# Mutating a minibinder against a MerR-type helix-turn-helix protein

The target is an HTH merR-type domain-containing protein from an unclassified Aeromicrobium, and the sequence may cover just one domain. The binder is a helical minibinder of 93 residues.

Target sequence: MLLKLSEVHRQTGVDVDALKMLIEDKLLVHGVERGRAGHVYLRADCLPTYQSLLGLLRKQLLHELRTAQKHIRRVEQEVEAVRNDLDLAVEDPDAPLGHDLLTLRTRSHDPRGSSLTSALSGLEFSAWAVRRYQDAVQRTQGLAHFQVD

Starting binder: MLFLFFALKFGRLMEKFYKGGGKDEGRFREIIEFLKKQSKELFPDHEEAKKKLRELIKEAEKLPPEEYFSSLDRIYDKFSELHLEIMEEEEEQ

The target's site is mostly helical. One side holds M21, Y50, L54, L57 and L61, bordered by acidic D17, D25 and E64. The other holds aromatic F125, W128 and Y133, along with R132 and R139. The binder faces it mainly with helices 1 and 4.

All structures and binding outcomes here are computer predictions, not measurements. Each variant is made from the best design so far and compared with it.

## 1. L8M+Y76I

L8M+Y76I is predicted to make the binder bind far worse. In the starting design, L8 in helix 1 nestles among target M21, L57, Q60 and L61, while Y76 in helix 4 rests against target R132. The variant has no reliable pose, so the cost could come from either the more flexible methionine or the lost aromatic ring. The starting design is kept.

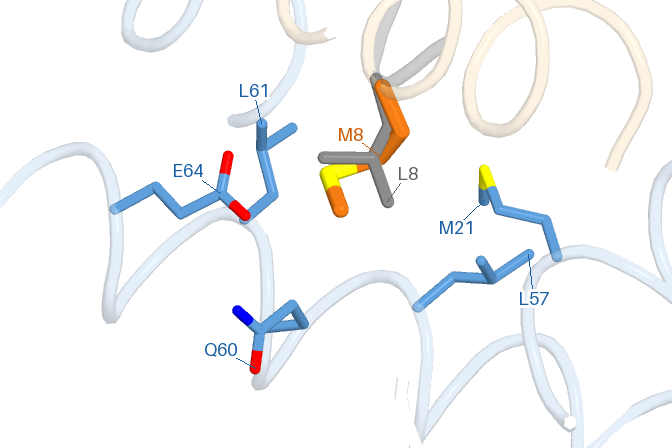
L8M beside target M21, L57, Q60 and L61, with the old side chain gray, the new one orange and target residues blue. Only one of the repeated predictions is pictured each time, with dashes for its possible hydrogen bonds; the text goes by what most predictions agree on, which may be fewer bonds.

## 2. E15A+K37R+D73R

With E15A+K37R+D73R applied, predicted binding drops sharply. Beforehand, binder E15 touches target F125, and K37 in helix 2 pairs with target D17. Binder D73 hydrogen-bonds to target W128 and forms salt bridges with R131 and R132. Reversing its charge could cause repulsion, but there is no dependable pose to test that against. All three mutations are dropped.

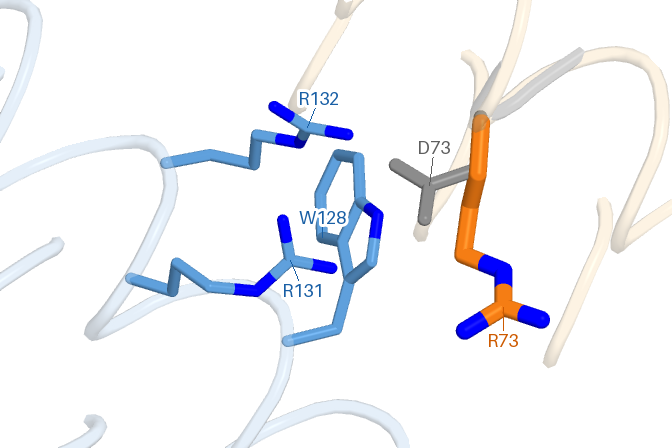
D73R near target W128, R131 and R132, with the variant overlaid on the earlier design's pose.

## 3. M1E+F5I+D77N

The M1E+F5I+D77N mutant has diminished predicted binding. At the binder's N-terminus, E1 still reaches target Y50 and L54 but loses methionine's contacts with V14 and L57. I5 touches target L57 in place of D17, A18 and M21, and N77 reduces a salt bridge with target R132 to a hydrogen bond. Binder K37 also loses target D17, although K9 now pairs with D15 and D17. Thinner nonpolar packing may explain the decline, and the variant is set aside.

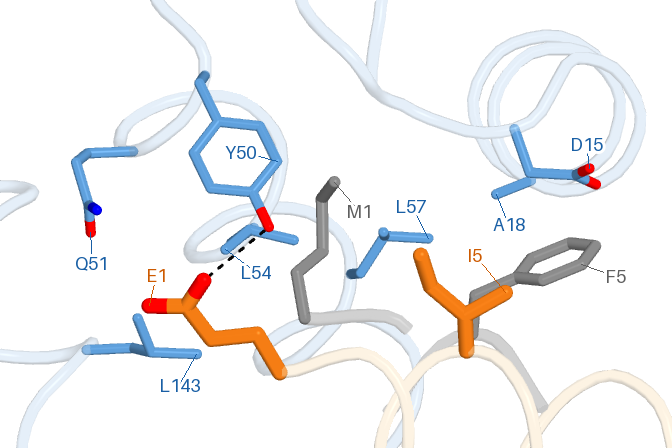
M1E and F5I among target D15, A18, Y50, L54 and L57.

## 4. F69M+D73R

Following F69M+D73R, the complex shows about the same computed binding. In helix 4, M69 touches target F125 where the phenylalanine touched W128. R73 gives up the salt bridges to target R131 and R132, but stays against W128 and finds E124 as a new partner. That exchange may offset the loss, and it suggests D73R alone need not explain variant 2. The starting design stays.

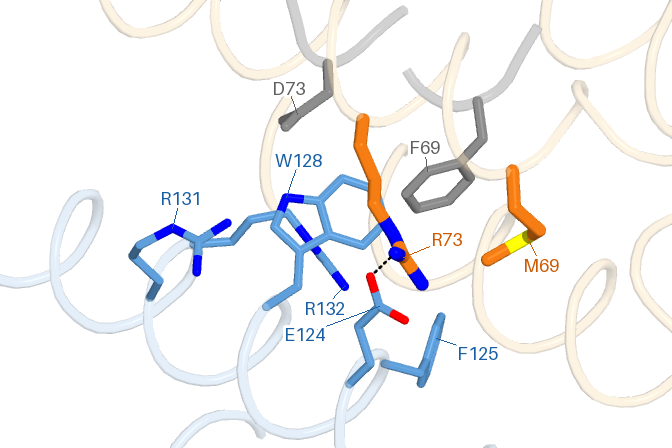
D73R and F69M beside target E124, F125, W128, R131 and R132.

## 5. R12L+Y76F

R12L+Y76F makes modelled binding much weaker and is discarded. Binder R12 lies across target M21 and forms salt bridges with D25 and E64, which leucine cannot do. F76 keeps the ring that faced target R132 but lacks its hydroxyl. No trustworthy pose emerges, and since both variants altering Y76 fare badly, R12L cannot take the blame alone.

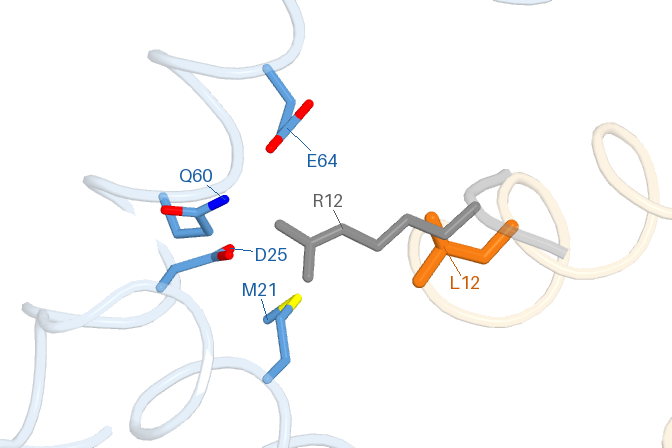
R12L near target M21, D25 and E64.

## 6. F3M+R12H

With F3M+R12H applied, binding is presumably maintained. Binder M3 loses phenylalanine's contact with target R139. H12 gives up the salt bridges, yet still touches target M21 and hydrogen-bonds to E64. A polar side chain may therefore be enough at this acidic edge. Neither mutation is carried forward.

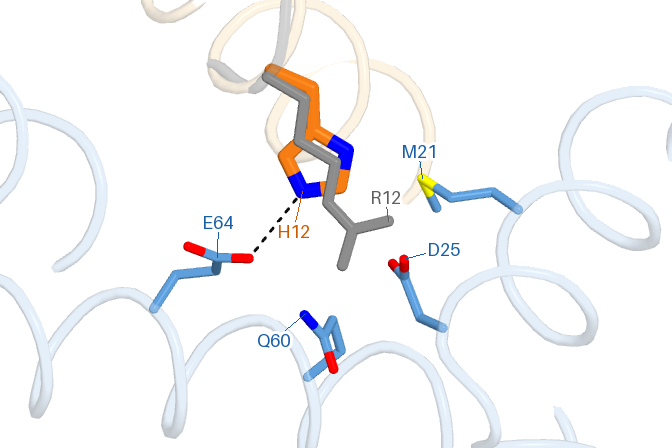
R12H near target M21, D25 and E64.

## 7. M14R+D73Y

The M14R+D73Y mutant shows greatly diminished predicted binding. Binder M14 and D73 both lie against target W128, so the variant puts a charge and a bulky ring beside the same tryptophan, while removing the acid that pairs with target R131 and R132. Its placement is too uncertain to separate these effects, and it is dropped.

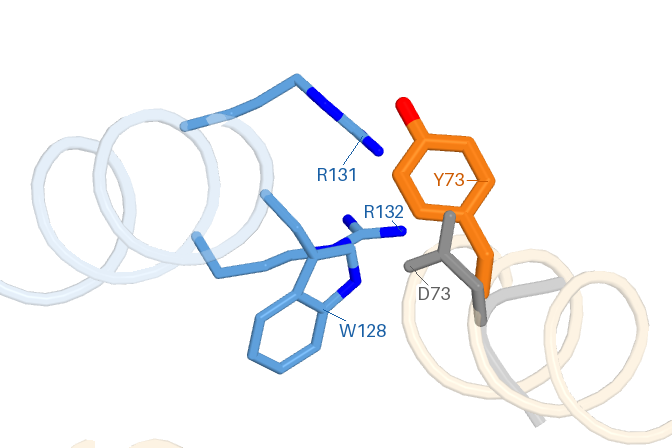
D73Y near target W128, R131 and R132, with the variant overlaid on the earlier design's pose.

## 8. G11P+K50R+S80A

Following G11P+K50R+S80A, the complex shows improved predicted binding. Binder G11 only grazes the target's aromatic patch, whereas P11 sits against W128 and Y133. Proline often strains a helix, but here its ring may fill a gap. A80 trades serine's side-chain hydrogen bonds to target D135 and R139 for packing against R139, keeping the backbone hydrogen bond. Binder residue 50, in helix 3, makes no stable contact in either form.

Nearby, binder F69 gains target F125, while H83 and L84 loosen from R139. Closer nonpolar packing is a plausible cause of the gain, though no mutation is isolated. All three enter the best design so far.

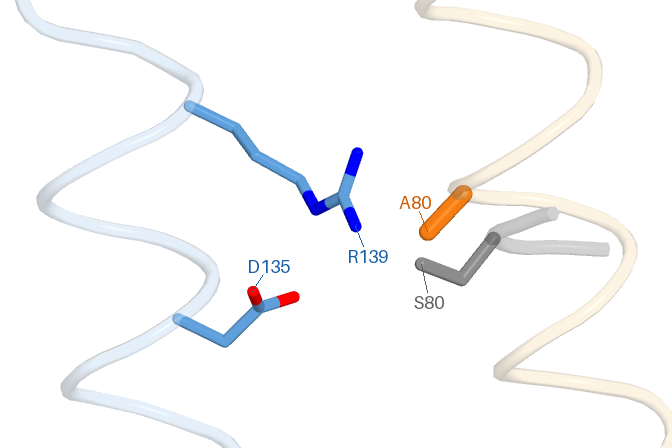
S80A beside target D135 and R139.

## 9. F3L+L8I+F10Y

F3L+L8I+F10Y is expected to make the binder bind worse. Binder L3 only brushes target R139 and T140, and Y10 loses phenylalanine's contact with target W128. I8 keeps all of leucine's partners, which points toward position 3 or 10 as the cause. The best design so far remains variant 8.

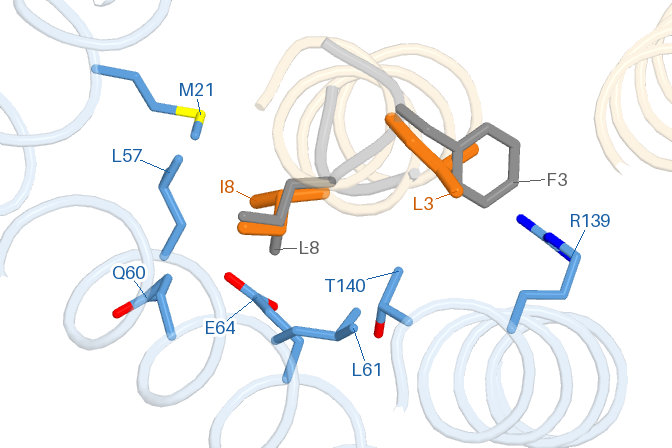
L8I near target M21, L57 and L61, and F3L near target R139 and T140.

## 10. M1Y+M14W+L84E

With M1Y+M14W+L84E applied, computed binding is heavily reduced. Binder M1 fits among target V14, Y50, L53, L54 and L57, and M14 lies against F125 and W128. Rigid rings may not fit where flexible methionines do. Binder L84 hardly reaches target R139, and without a credible pose the effect of glutamate there is unknown. The variant is not kept.

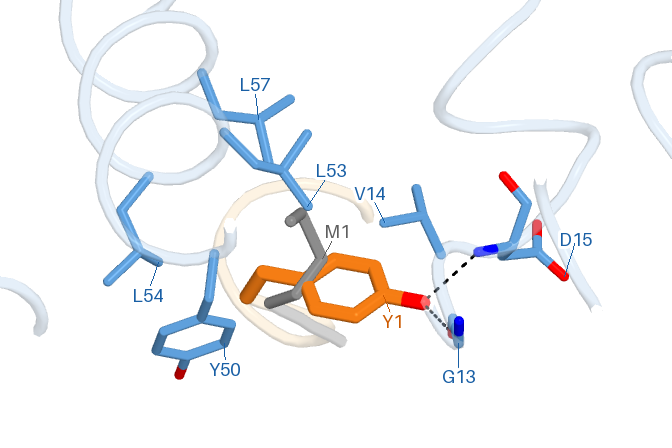
M1Y among target V14, Y50, L53, L54 and L57.

## 11. F5Y+L8I

The F5Y+L8I mutant has enhanced predicted binding. Binder Y5 lies against target D17, A18 and M21, and I8 against M21, L57, Q60 and L61, just as their predecessors do. Binder M1 even loses a backbone hydrogen bond to target Y50, so the contacts do not explain the gain. A hydroxyl may suit the polar rim near D17, or isoleucine's branching may fit more snugly, although L8I also appears in the weaker variant 9. Both mutations join the best design so far.

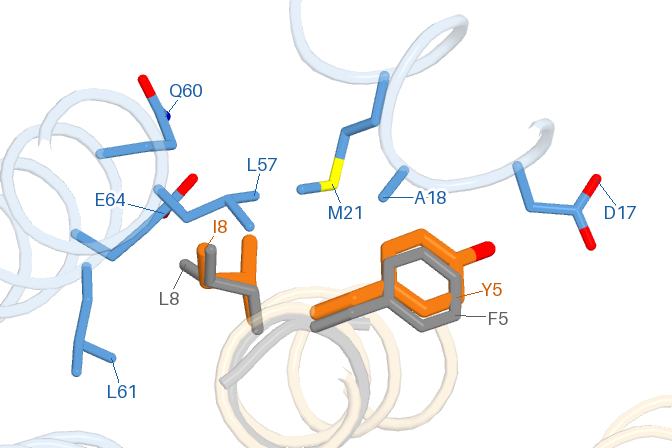
L8I and F5Y beside target D17, A18, M21, L57, Q60 and L61.

## 12. M14V+E81Y

Following M14V+E81Y, the complex shows severely impaired predicted binding. The short V14 loses methionine's contacts with target F125 and W128, and Y81 finds no lasting partner where glutamate skimmed target R139. The binder shifts, breaking the contacts of its F10, R12 and F69 with target W128, M21 and F125, respectively. The variant is dropped. Charged, larger and smaller replacements for M14 have each accompanied a large loss, suggesting a close fit for methionine.

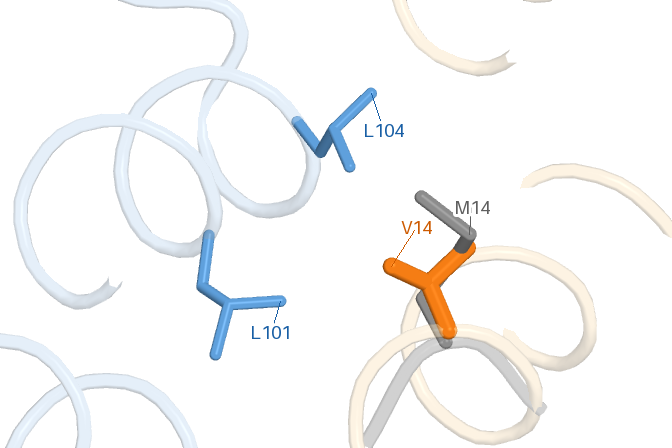
M14V with target L101 and L104, the earlier binder overlaid on the variant's pose.

## 13. Y18H+H83W

Y18H+H83W makes no appreciable difference to modelled binding. In helix 1, H18 keeps a ring against target F125 and adds hydrogen bonding to S121. In helix 4, W83 reaches target R139 and L143, where histidine had no regular partner. These peripheral contacts bring no net gain, and variant 11 remains the best design so far.

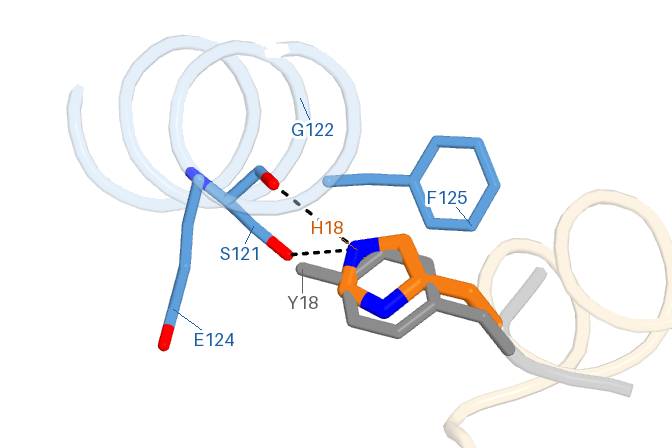
Y18H near target S121, G122, E124 and F125.

## 14. I8L+Y18K+E41S

With I8L+Y18K+E41S applied, binding is presumably reduced. Binder L8 keeps isoleucine's partners, and S41 in helix 2 removes an acid close to target D15, which should be harmless or helpful. However, K18 loses the ring's contact with target F125, and binder M14 loses F125 too. That uncovering may be the cost, though the return to leucine could contribute. None is retained.

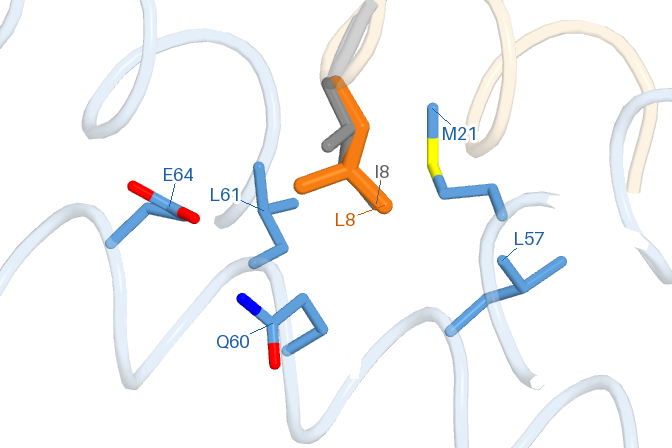
I8L among target M21, L57, Q60 and L61.

## 15. E15G+E81D+E91A

The E15G+E81D+E91A mutant has roughly preserved predicted binding. Binder G15 nearly loses touch with target F125, while D81 gains a salt bridge to target R139 and A91 newly meets target F146. Binder M1 also slips off target L54. The gains and losses may cancel, or each may matter little. Variant 11 stays.

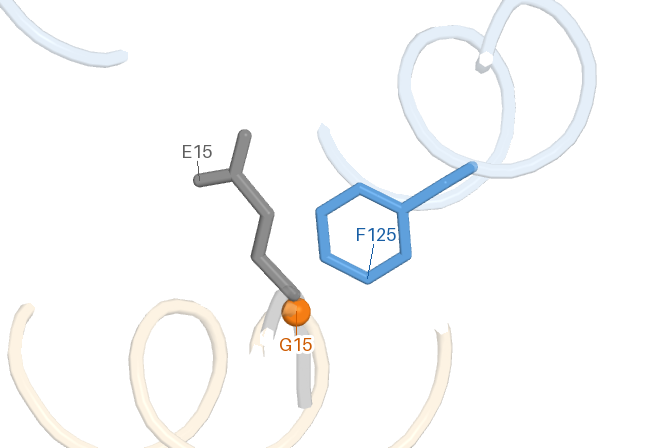
E15G beside target F125.

## 16. Y18F+E81D

Following Y18F+E81D, the complex shows essentially unchanged computed binding. Binder F18 stays against target F125 and also touches E124, so tyrosine's hydroxyl looks dispensable. D81 again pairs with target R139, while binder F69 loses its packing against target F125 and D73 its packing against W128. Neither mutation is adopted.

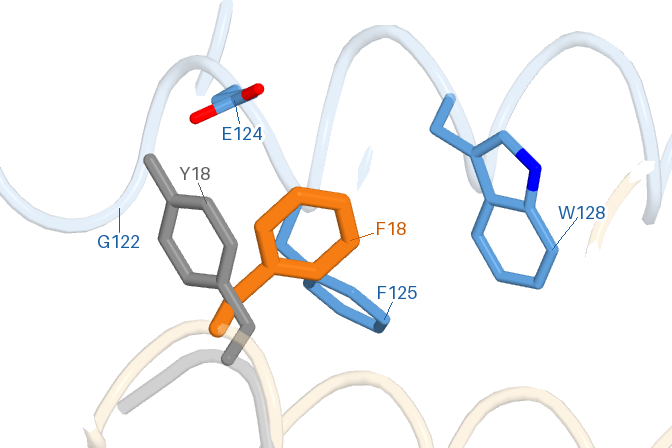
Y18F near target G122, E124, F125 and W128.

## 17. F3Y+P11R+R12Y

F3Y+P11R+R12Y is predicted to make the binder bind far worse. It adds a hydroxyl to the ring facing target R139 and T140, puts a long, charged chain where proline meets target W128 and Y133, and removes the salt bridges to target D25 and E64. Crowding at position 11 is plausible, but no reliable pose is available to confirm it. The variant is discarded.

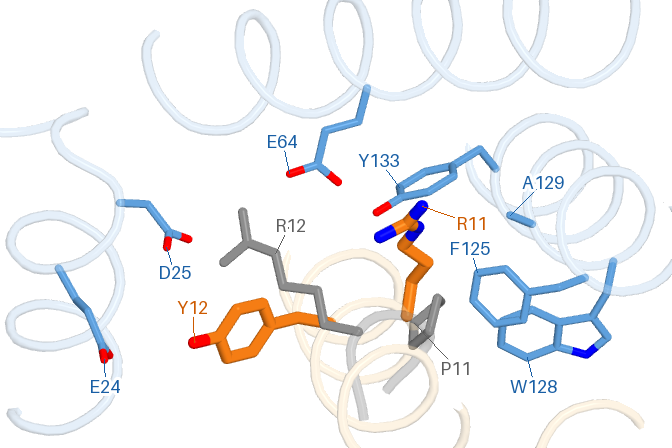
P11R and R12Y near target D25, E64, F125, W128 and Y133.

## 18. Y18R+K37M+L84Y

With Y18R+K37M+L84Y applied, expected binding is reduced. Binder R18 exchanges packing against target F125 for a salt bridge to E124. M37 loses lysine's salt bridge to target D17, and Y84 gains contact with target R139. As in variant 14, removing the ring at position 18 accompanies a decline, though the loss of K37 may share the cost. The variant is set aside.

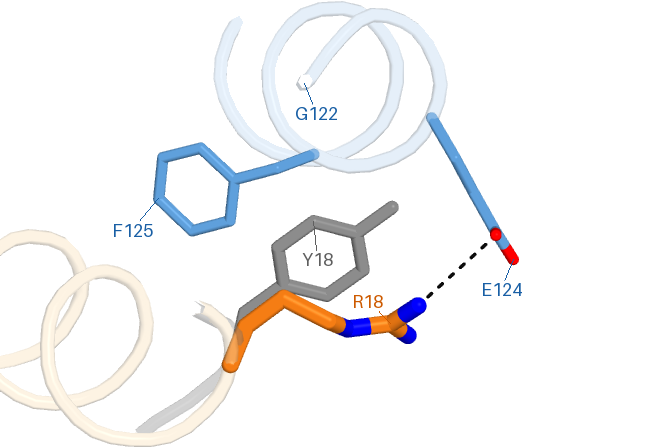
Y18R near target G122, E124 and F125.

## The best design overall

Variant 11 is the best design, carrying F5Y+L8I+G11P+K50R+S80A. Its modelled interface is confident, and it is predicted to bind far better than the starting design.

Final binder: MLFLYFAIKFPRLMEKFYKGGGKDEGRFREIIEFLKKQSKELFPDHEEARKKLRELIKEAEKLPPEEYFSSLDRIYDKFAELHLEIMEEEEEQ

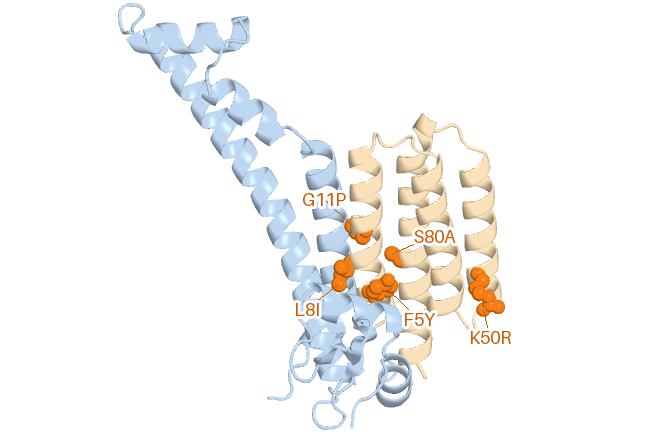
The final complex, with the target pale blue, the binder pale orange and side chains that differ from the start as orange spheres.

## What the target wants from a binder

These preferences are inferred from variants that each combine several mutations.

The predictions favor a helix 1 that covers both nonpolar patches. On the side of target Y50, L57 and M21, that means flexible M1, an aromatic ring at binder position 5 and a branched aliphatic residue at 8, with Y5 and I8 the best pairing tried. Against target F125, W128 and Y133, it means F10, compact P11, M14 and a ring at 18, where tyrosine, phenylalanine and histidine all appear acceptable.

Around these patches, the predictions favor arginine or histidine at binder position 12, facing target D25 and E64, and K37 opposite target D17. Binder D73, Y76 and D77 suit target R132, although arginine at 73 is tolerated alongside M69. A small A80 fits against target R139.

The predictions argue against replacing binder M1, M14 or Y76, and against long, charged side chains at 11 or 18. Extra contacts from binder positions 81, 83, 84 and 91 bring no net predicted gain in the combinations tried, so close packing along helix 1 looks like the higher priority.